# Tuning a nanobody against a RelE/ParE family toxin

The target, a bacterial type II toxin-antitoxin system RelE/ParE family toxin: MFSIEYYNEAVQRDILALPAPLLARYAGLTRRMTIDGPNLAEPHTKAFGDGLFELRLKATNGIARVFYCTLVGRRIVMLHGSVKKTQTTPVRHRRLAEIRMRNVKKC

The starting nanobody: EVQLVESGGGLVQPGGSLRLSCVGSGRSPSFETAGWYRQAPGQEPEFLARIFPKGEIRYADSVKGRFTISRDLAKSTVYLQMDYLKPEDTAVYYCNALLQERNRGAWGQGTQVTVSS

Co-folded model of the target and the binder:
Amino acid sequence: MFSIEYYNEAVQRDILALPAPLLARYAGLTRRMTIDGPNLAEPHTKAFGDGLFELRLKATNGIARVFYCTLVGRRIVMLHGSVKKTQTTPVRHRRLAEIRMRNVKKC
Amino acid sequence: EVQLVESGGGLVQPGGSLRLSCVGSGRSPSFETAGWYRQAPGQEPEFLARIFPKGEIRYADSVKGRFTISRDLAKSTVYLQMDYLKPEDTAVYYCNALLQERNRGAWGQGTQVTVSS
């Protein structure tokens, strides 16, 4: 089985503070990831290569994105979560996730 | 490795109450934060309640006023007091917690709650 970890307390707090319907979707999908692995395929996840993924959460009250990566030992690390409000560019959020992925991959 | 164990589920009549417990097995660490979810067959999971690291509590609107989350940090235990239960509350109830080690998330196996005459 895969395990779920968080990059730091701030990432944890931001994701767990998602509005209730989105948080429920997050919980359900991440439980599936522990069994089926990090790639749940479209529409739930997008794979970018090098082990970087985006979890796509949609509910009646909004949309959220959670970037995560995989590490050896069946470990999934949540890197960055955000509520999609308007015209926020995906490049900035993805760049932050890539930096954090590089940080966790140092051994 | 620490795992979470839920208990306290069962069969109860409408209007009744149950108290669920969630405890870490083995060498039980302090919980950073913990919450409760439920899932009925064929349904999406539903968030119910969570206690955050500083003690702030959040409830889903569907259970506010009927369910109460609490914790006993000395016993590494989180509780869900469920009052005025309805048939619609029938589901498997899961706890989720973040453990101190590596901010690791953990889930229990679930406990069945059935509300029926």

Residues are numbered sequentially along each chain, not by an antibody scheme. The nanobody's CDR3 loop runs beside a target strand containing Ile4, Glu5 and Tyr6. Its CDR2 loop meets the target's helical surface around Leu16, while its framework covers the target's Ala20, Leu23, Ala27 and Arg31.

Every structure and outcome here comes from computer prediction, with nothing measured at the bench. Each trial is compared with the parent sequence, the best design up to that point.

## R58F and R104I

Which direction does predicted binding move with R58F and R104I? Sharply downward, so the parent sequence stays.

The binder's Arg58, in CDR2, hydrogen-bonds to the backbone of target Leu16, Ala17 and Leu18, which a phenylalanine side chain cannot do. Its Arg104, in CDR3, only grazes the target strand. The variant has no reliable modelled pose, and either change could be responsible.

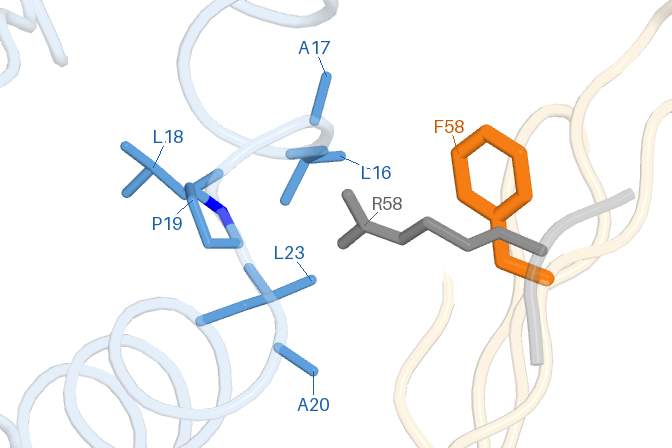
R58F near target Leu16, Ala17 and Leu18, with the old side chain gray, the new one orange and target residues blue. Here and below, any dashes link polar atoms that lie close in one sampled model; the discussion ignores those that don't recur across predictions.

## N103Y and G105M

Would you expect N103Y and G105M to loosen the binder's hold? No, the predicted hold tightens, and this becomes the parent sequence.

In CDR3, Asn103 only skims the target, whereas Tyr103 rests against target Tyr6, Asn8 and Glu9 and makes a backbone hydrogen bond with Tyr6. Met105 keeps glycine's backbone bond to target Ile4 and adds side-chain contact with Ile4, Tyr6, Tyr26 and Thr30. Together, the larger residues seem to fill unused space, despite some lost CDR2 contact.

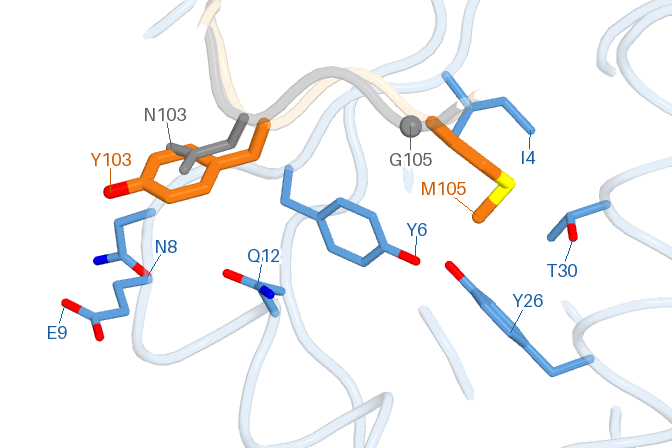
N103Y and G105M beside target Ile4, Tyr6, Asn8, Glu9, Tyr26 and Thr30.

## R102Y

If R102Y were made, would binding suffer? Yes, it is predicted to, and the change is dropped.

The binder's Arg102, in CDR3, forms a salt bridge with target Glu5 and a backbone hydrogen bond with target Tyr6. Tyrosine keeps neither and merely brushes Glu5. The pairing apparently matters more than any repulsion from the target's nearby Arg75.

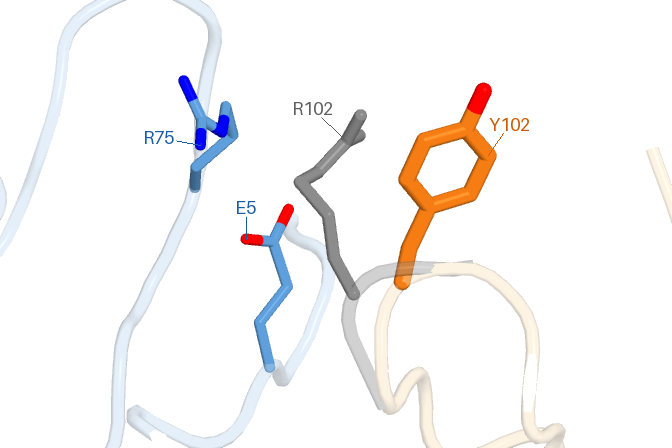
R102Y with target Glu5 and Arg75.

## R102K

Is binding enhanced by R102K? No, predicted binding is greatly diminished, and Arg102 stays.

Lysine preserves the positive charge facing target Glu5, yet no dependable pose emerges. Arginine's longer reach and broad hydrogen-bonding tip may be what counts, though the contacts cannot explain why lysine fares worse than tyrosine.

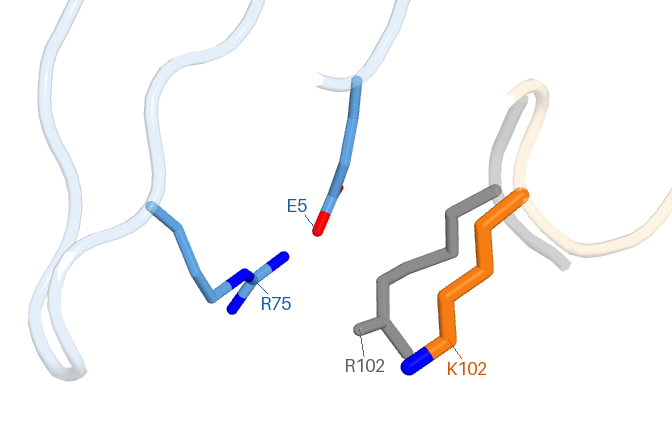
R102K with target Glu5 and Arg75.

## T33S and R58I

Do T33S and R58I make the binder stickier? No, it is computed to be less sticky, and neither is kept.

In CDR1, Ser33 gains a hydrogen bond to target Gln12, which Thr33 only grazes. The binder's Ile58, however, gives up arginine's bonds to the backbone of target Leu16 and Leu18 and scarcely reaches Leu16. That loss is a plausible cause, but the changes are not separated.

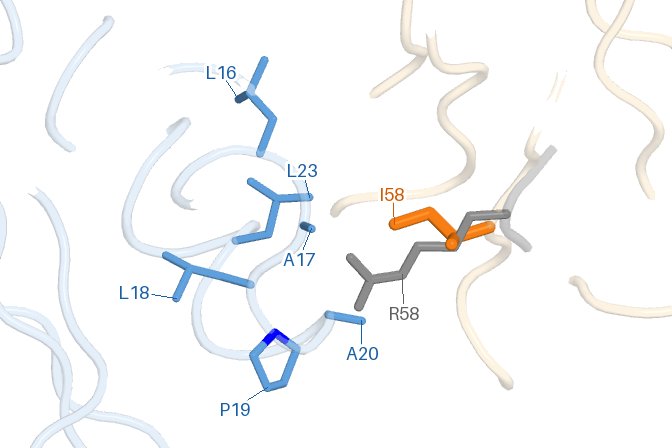
R58I near target Leu16, Ala17 and Leu18.

## R58L and R104Y

Which way does predicted binding go with R58L and R104Y? Steeply down, leaving the parent sequence in place.

No trustworthy pose is found. Leucine cannot replace the binder's Arg58 as a hydrogen-bond donor to the target backbone, and tyrosine adds a ring at the lightly engaged position 104. All three variants with a hydrophobic residue at 58 lose ground, though each carries a second change.

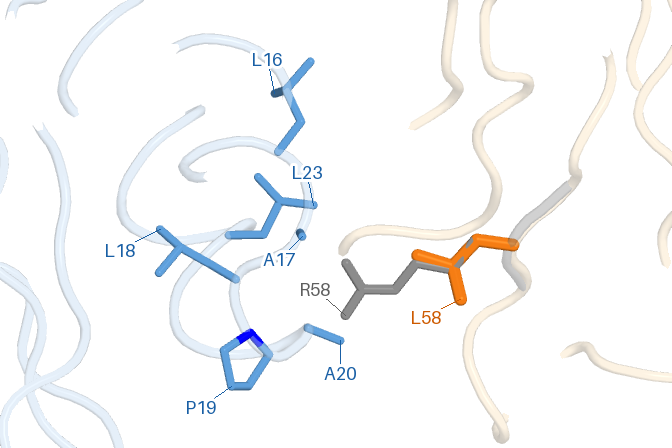
R58L, laid onto the earlier design's pose, near target Leu16, Ala17 and Leu18.

## K54D

Would you expect K54D to loosen the binder's grip? No, the modelled grip tightens greatly, giving a new parent sequence.

Lys54, in CDR2, has no stable target contact. Asp54 forms a salt bridge with target Arg13, and the binder's Phe52 settles against target Arg13, Leu16 and Ala17. Reversing the charge probably helps the whole loop sit against this positive patch.

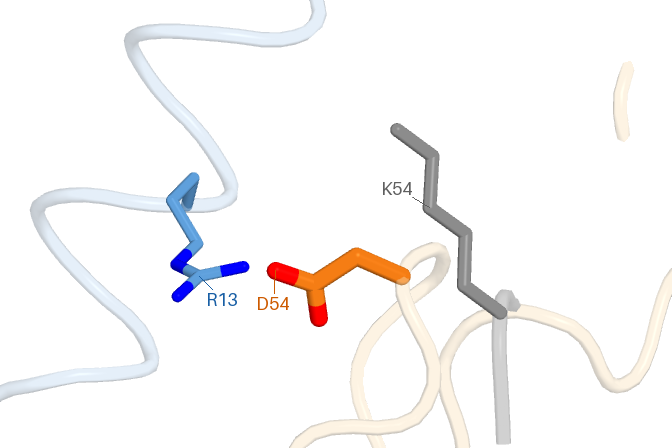
K54D with target Arg13.

## T33S and P53S

Would binding suffer if T33S and P53S were made? No, it is predicted to hold about steady, and the parent sequence is unchanged.

The binder's Ser33 skims target Gln12 and Leu16 just as threonine does. In CDR2, Ser53 loses proline's faint contact with target Glu9 and Gln12. Neither position seems to carry much load here.

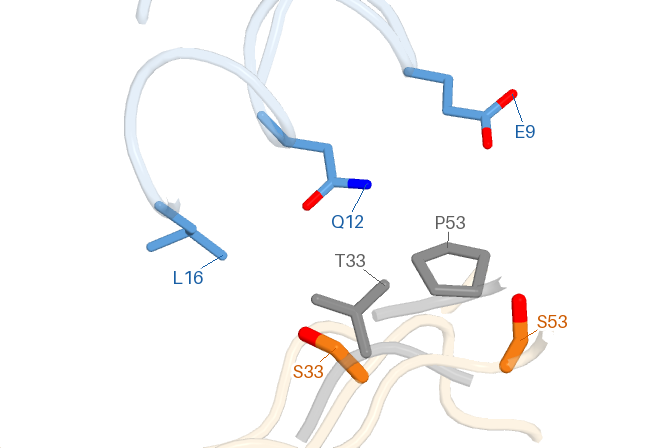
T33S and P53S near target Glu9, Gln12 and Leu16.

## E56S and Y103H

Is binding enhanced by E56S with Y103H? No, it is much diminished in the prediction, and both are discarded.

The parent's Glu56, in CDR2, also forms a salt bridge with target Arg13. Serine loses it, and the binder's Phe52 slips off target Arg13 and Ala17. His103 retains tyrosine's contact with target Tyr6, Asn8 and Glu9, so suspicion falls mainly on position 56.

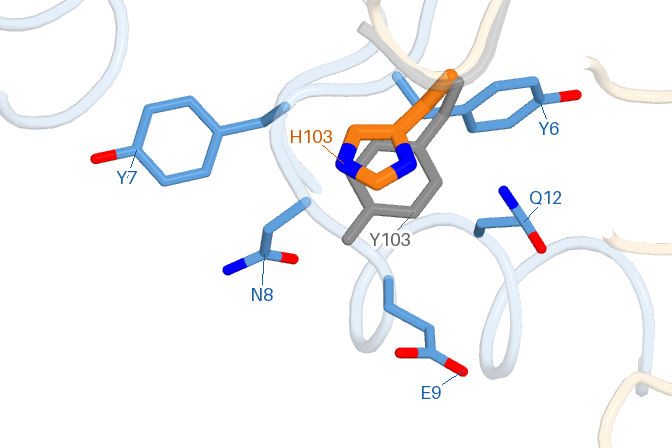
Y103H beside target Tyr6, Asn8 and Glu9.

## R50W and Y103R

Do R50W and Y103R make the binder stickier? No, it is predicted to be far less sticky, so the parent sequence stands.

In CDR2, Trp50 lies against target Leu16, as arginine does. The binder's Arg103 still covers target Tyr6, Asn8 and Glu9, and adds Gln12. Its Phe52 leaves target Ala17 and its Arg102 loses the backbone bond to target Tyr6, but these shifts hardly explain so large a drop.

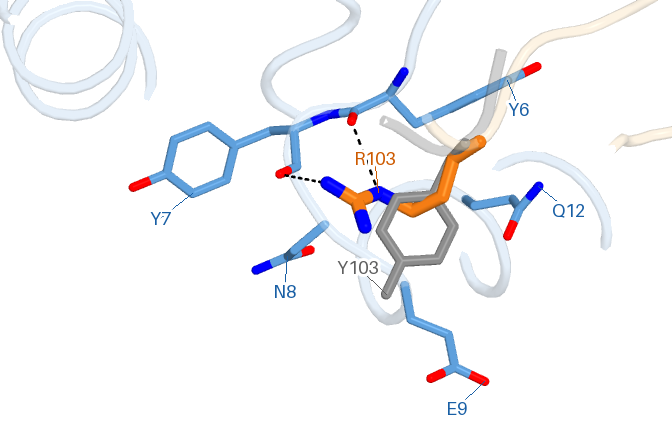
Y103R beside target Tyr6, Asn8, Glu9 and Gln12.

## R102N

Which direction does computed binding move with R102N? Far downward, and the change is set aside.

Asparagine is short and neutral, so it cannot reproduce the salt bridge from the binder's Arg102 to target Glu5. No reliable pose results. Together with tyrosine and lysine, it suggests a need for arginine's particular combination of shape and charge.

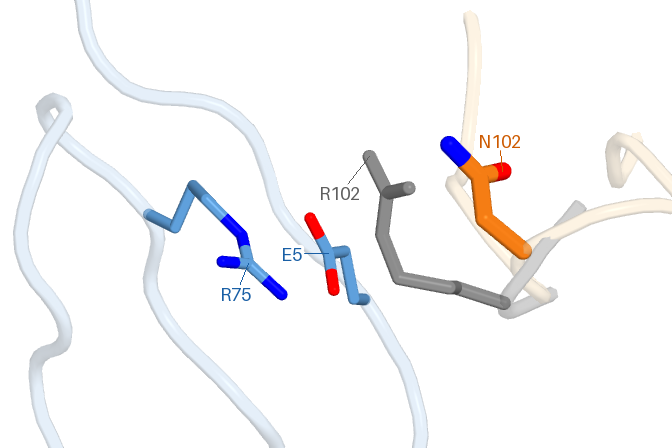
R102N with target Glu5 and Arg75.

## E56S

Would you expect E56S alone to loosen the hold? Yes, the predicted hold loosens greatly, and Glu56 stays.

Again the salt bridge to target Arg13 disappears, the binder's Phe52 leaves target Arg13 and Ala17, and its Phe47 leaves target Ala20. This change is enough for a large loss without Y103H, suggesting that the acid anchors CDR2.

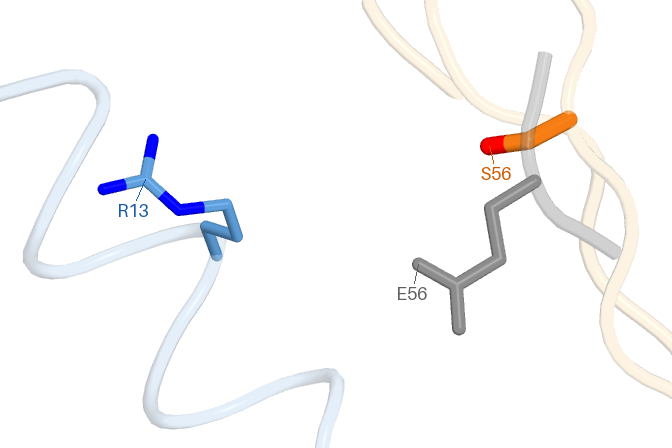
E56S with target Arg13.

## F52Y and R102N

If F52Y and R102N were made, would binding suffer? Yes, heavily in the prediction, and neither is carried forward.

Tyrosine adds a hydroxyl to the binder's Phe52 ring, which sits against target Arg13, Leu16 and Ala17, while Asn102 removes the charge facing target Glu5. The pose is uncertain. Since R102N does comparable damage alone, the effect of F52Y remains unknown.

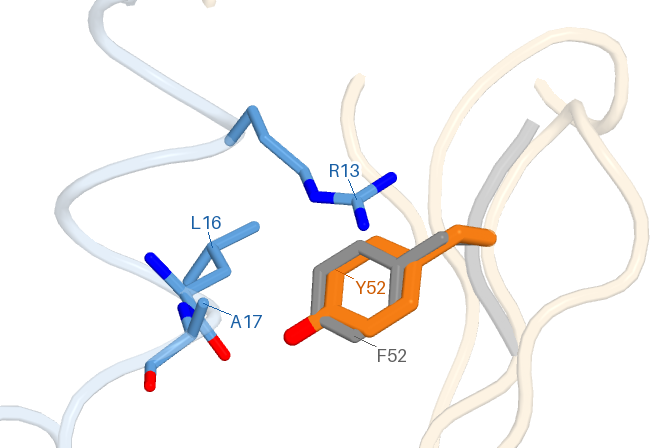
F52Y, laid onto the earlier design's pose, near target Arg13, Leu16 and Ala17.

## E32L and L98V

Is binding enhanced by E32L with L98V? Yes, predicted binding improves, and this becomes the parent sequence.

Position 32, in CDR1, has no lasting target contact before or after, although leucine removes an acid that sits near target Glu9 in some earlier models. In CDR3, the smaller Val98 keeps contact with target Tyr6 and Gln12 but releases Leu16.

The binder's Thr33 now meets that leucine and hydrogen-bonds to target Gln12, and the backbone bond to target Tyr6 passes from binder Arg102 to Tyr103. The loops may be settling into a better fit, but neither change can be credited alone.

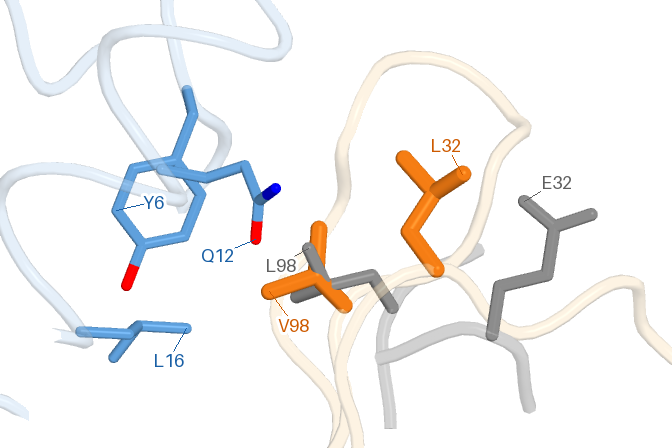
L98V and E32L near target Tyr6, Gln12 and Leu16.

## R58Q and Y103F

Do R58Q and Y103F make the binder stickier? No, it is modelled as about equally sticky, and the parent sequence remains.

The binder's Phe103 keeps tyrosine's contacts with target Tyr6, Asn8 and Glu9, so the hydroxyl looks dispensable. Its Gln58 loses arginine's bond to the backbone of target Ala17 and only grazes Leu18, Pro19 and Ala20, but also removes a positive charge near target Arg13. Those effects may cancel; either way, Arg58 is not essential here.

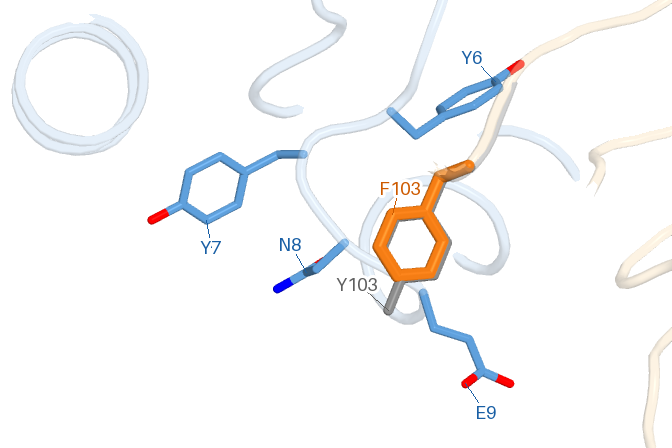
Y103F beside target Tyr6, Asn8 and Glu9.

## R104S

Which way does predicted binding move with R104S? It stays about flat, and the change is not adopted.

Arginine and serine at binder position 104 both just brush target Ile4 and Glu5. The binder's Met105 loses contact with target Tyr26 and Thr30 at no clear cost. Tolerance of serine does not establish that the earlier isoleucine or tyrosine is harmless.

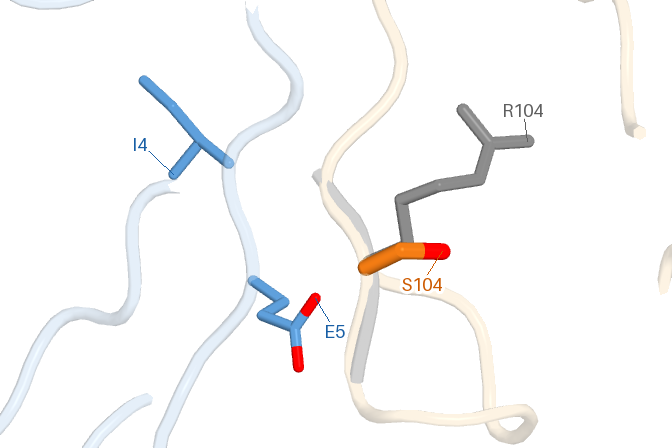
R104S near target Ile4 and Glu5.

## T33S and P53S

Would you expect T33S and P53S to loosen this newer parent's hold? No, the predicted hold is essentially unchanged, and the parent sequence stays.

The binder's Ser33 keeps the hydrogen bond to target Gln12 but loses contact with Leu16. Its Ser53 gains a hydrogen bond to target Glu9, while its Phe52 and Met105 shed some contacts. The gains and losses appear to balance.

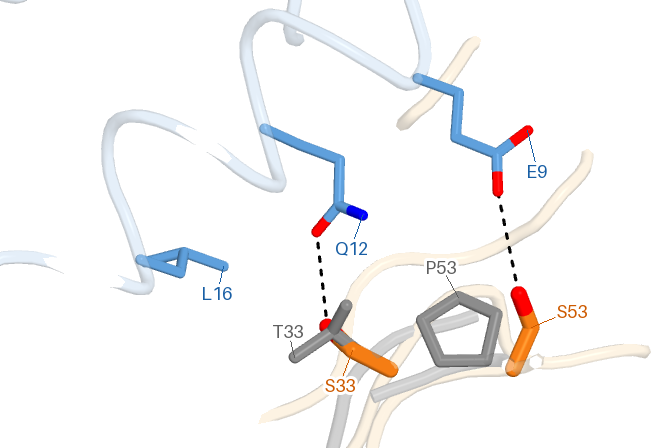
T33S and P53S near target Glu9, Gln12 and Leu16.

## What this target wants from a binder

The best design carries E32L, K54D, L98V, N103Y and G105M. Its predicted binding is far better than the starting nanobody's, and its interface is modelled with confidence.

The final sequence: EVQLVESGGGLVQPGGSLRLSCVGSGRSPSFLTAGWYRQAPGQEPEFLARIFPDGEIRYADSVKGRFTISRDLAKSTVYLQMDYLKPEDTAVYYCNAVLQERYRMAWGQGTQVTVSS

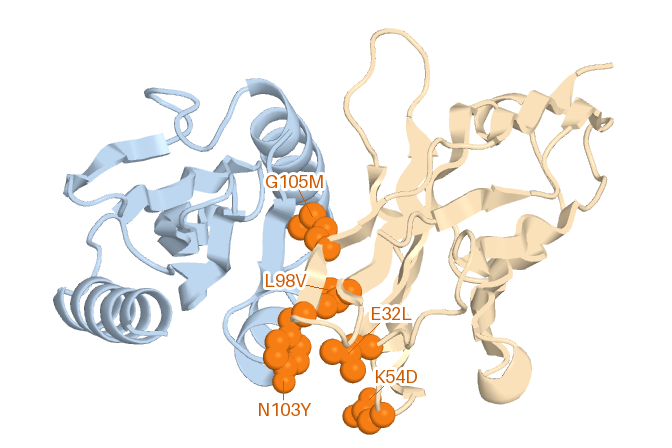
The whole final complex, with the target pale blue, the binder pale orange and side chains that differ from the start as orange spheres.

The predictions favor an acidic CDR2 facing target Arg13. The binder's Asp54 brings a large gain, although it is Glu56 that holds the salt bridge in the final model, with Phe52 lying against target Arg13, Leu16 and Ala17.

Along the target strand, they favor arginine at binder position 102 to pair with target Glu5, an aromatic ring at 103 and methionine at 105, the last two also making backbone bonds to target Tyr6 and Ile4. Leu32 and Val98 are favored as a pair. The binder's framework, never varied, supplies Tyr37, Phe47, Tyr94 and Trp107 against the target's helical surface, and Glu44 opposite target Arg25.

The predictions argue against replacing the binder's Arg102, even with lysine, removing its acid at 56, or combining Trp50 with Arg103. Position 58 seems safer polar than hydrophobic, though that evidence comes only from paired changes. Serine is tolerated at binder positions 33, 53 and 104, but brings no predicted gain.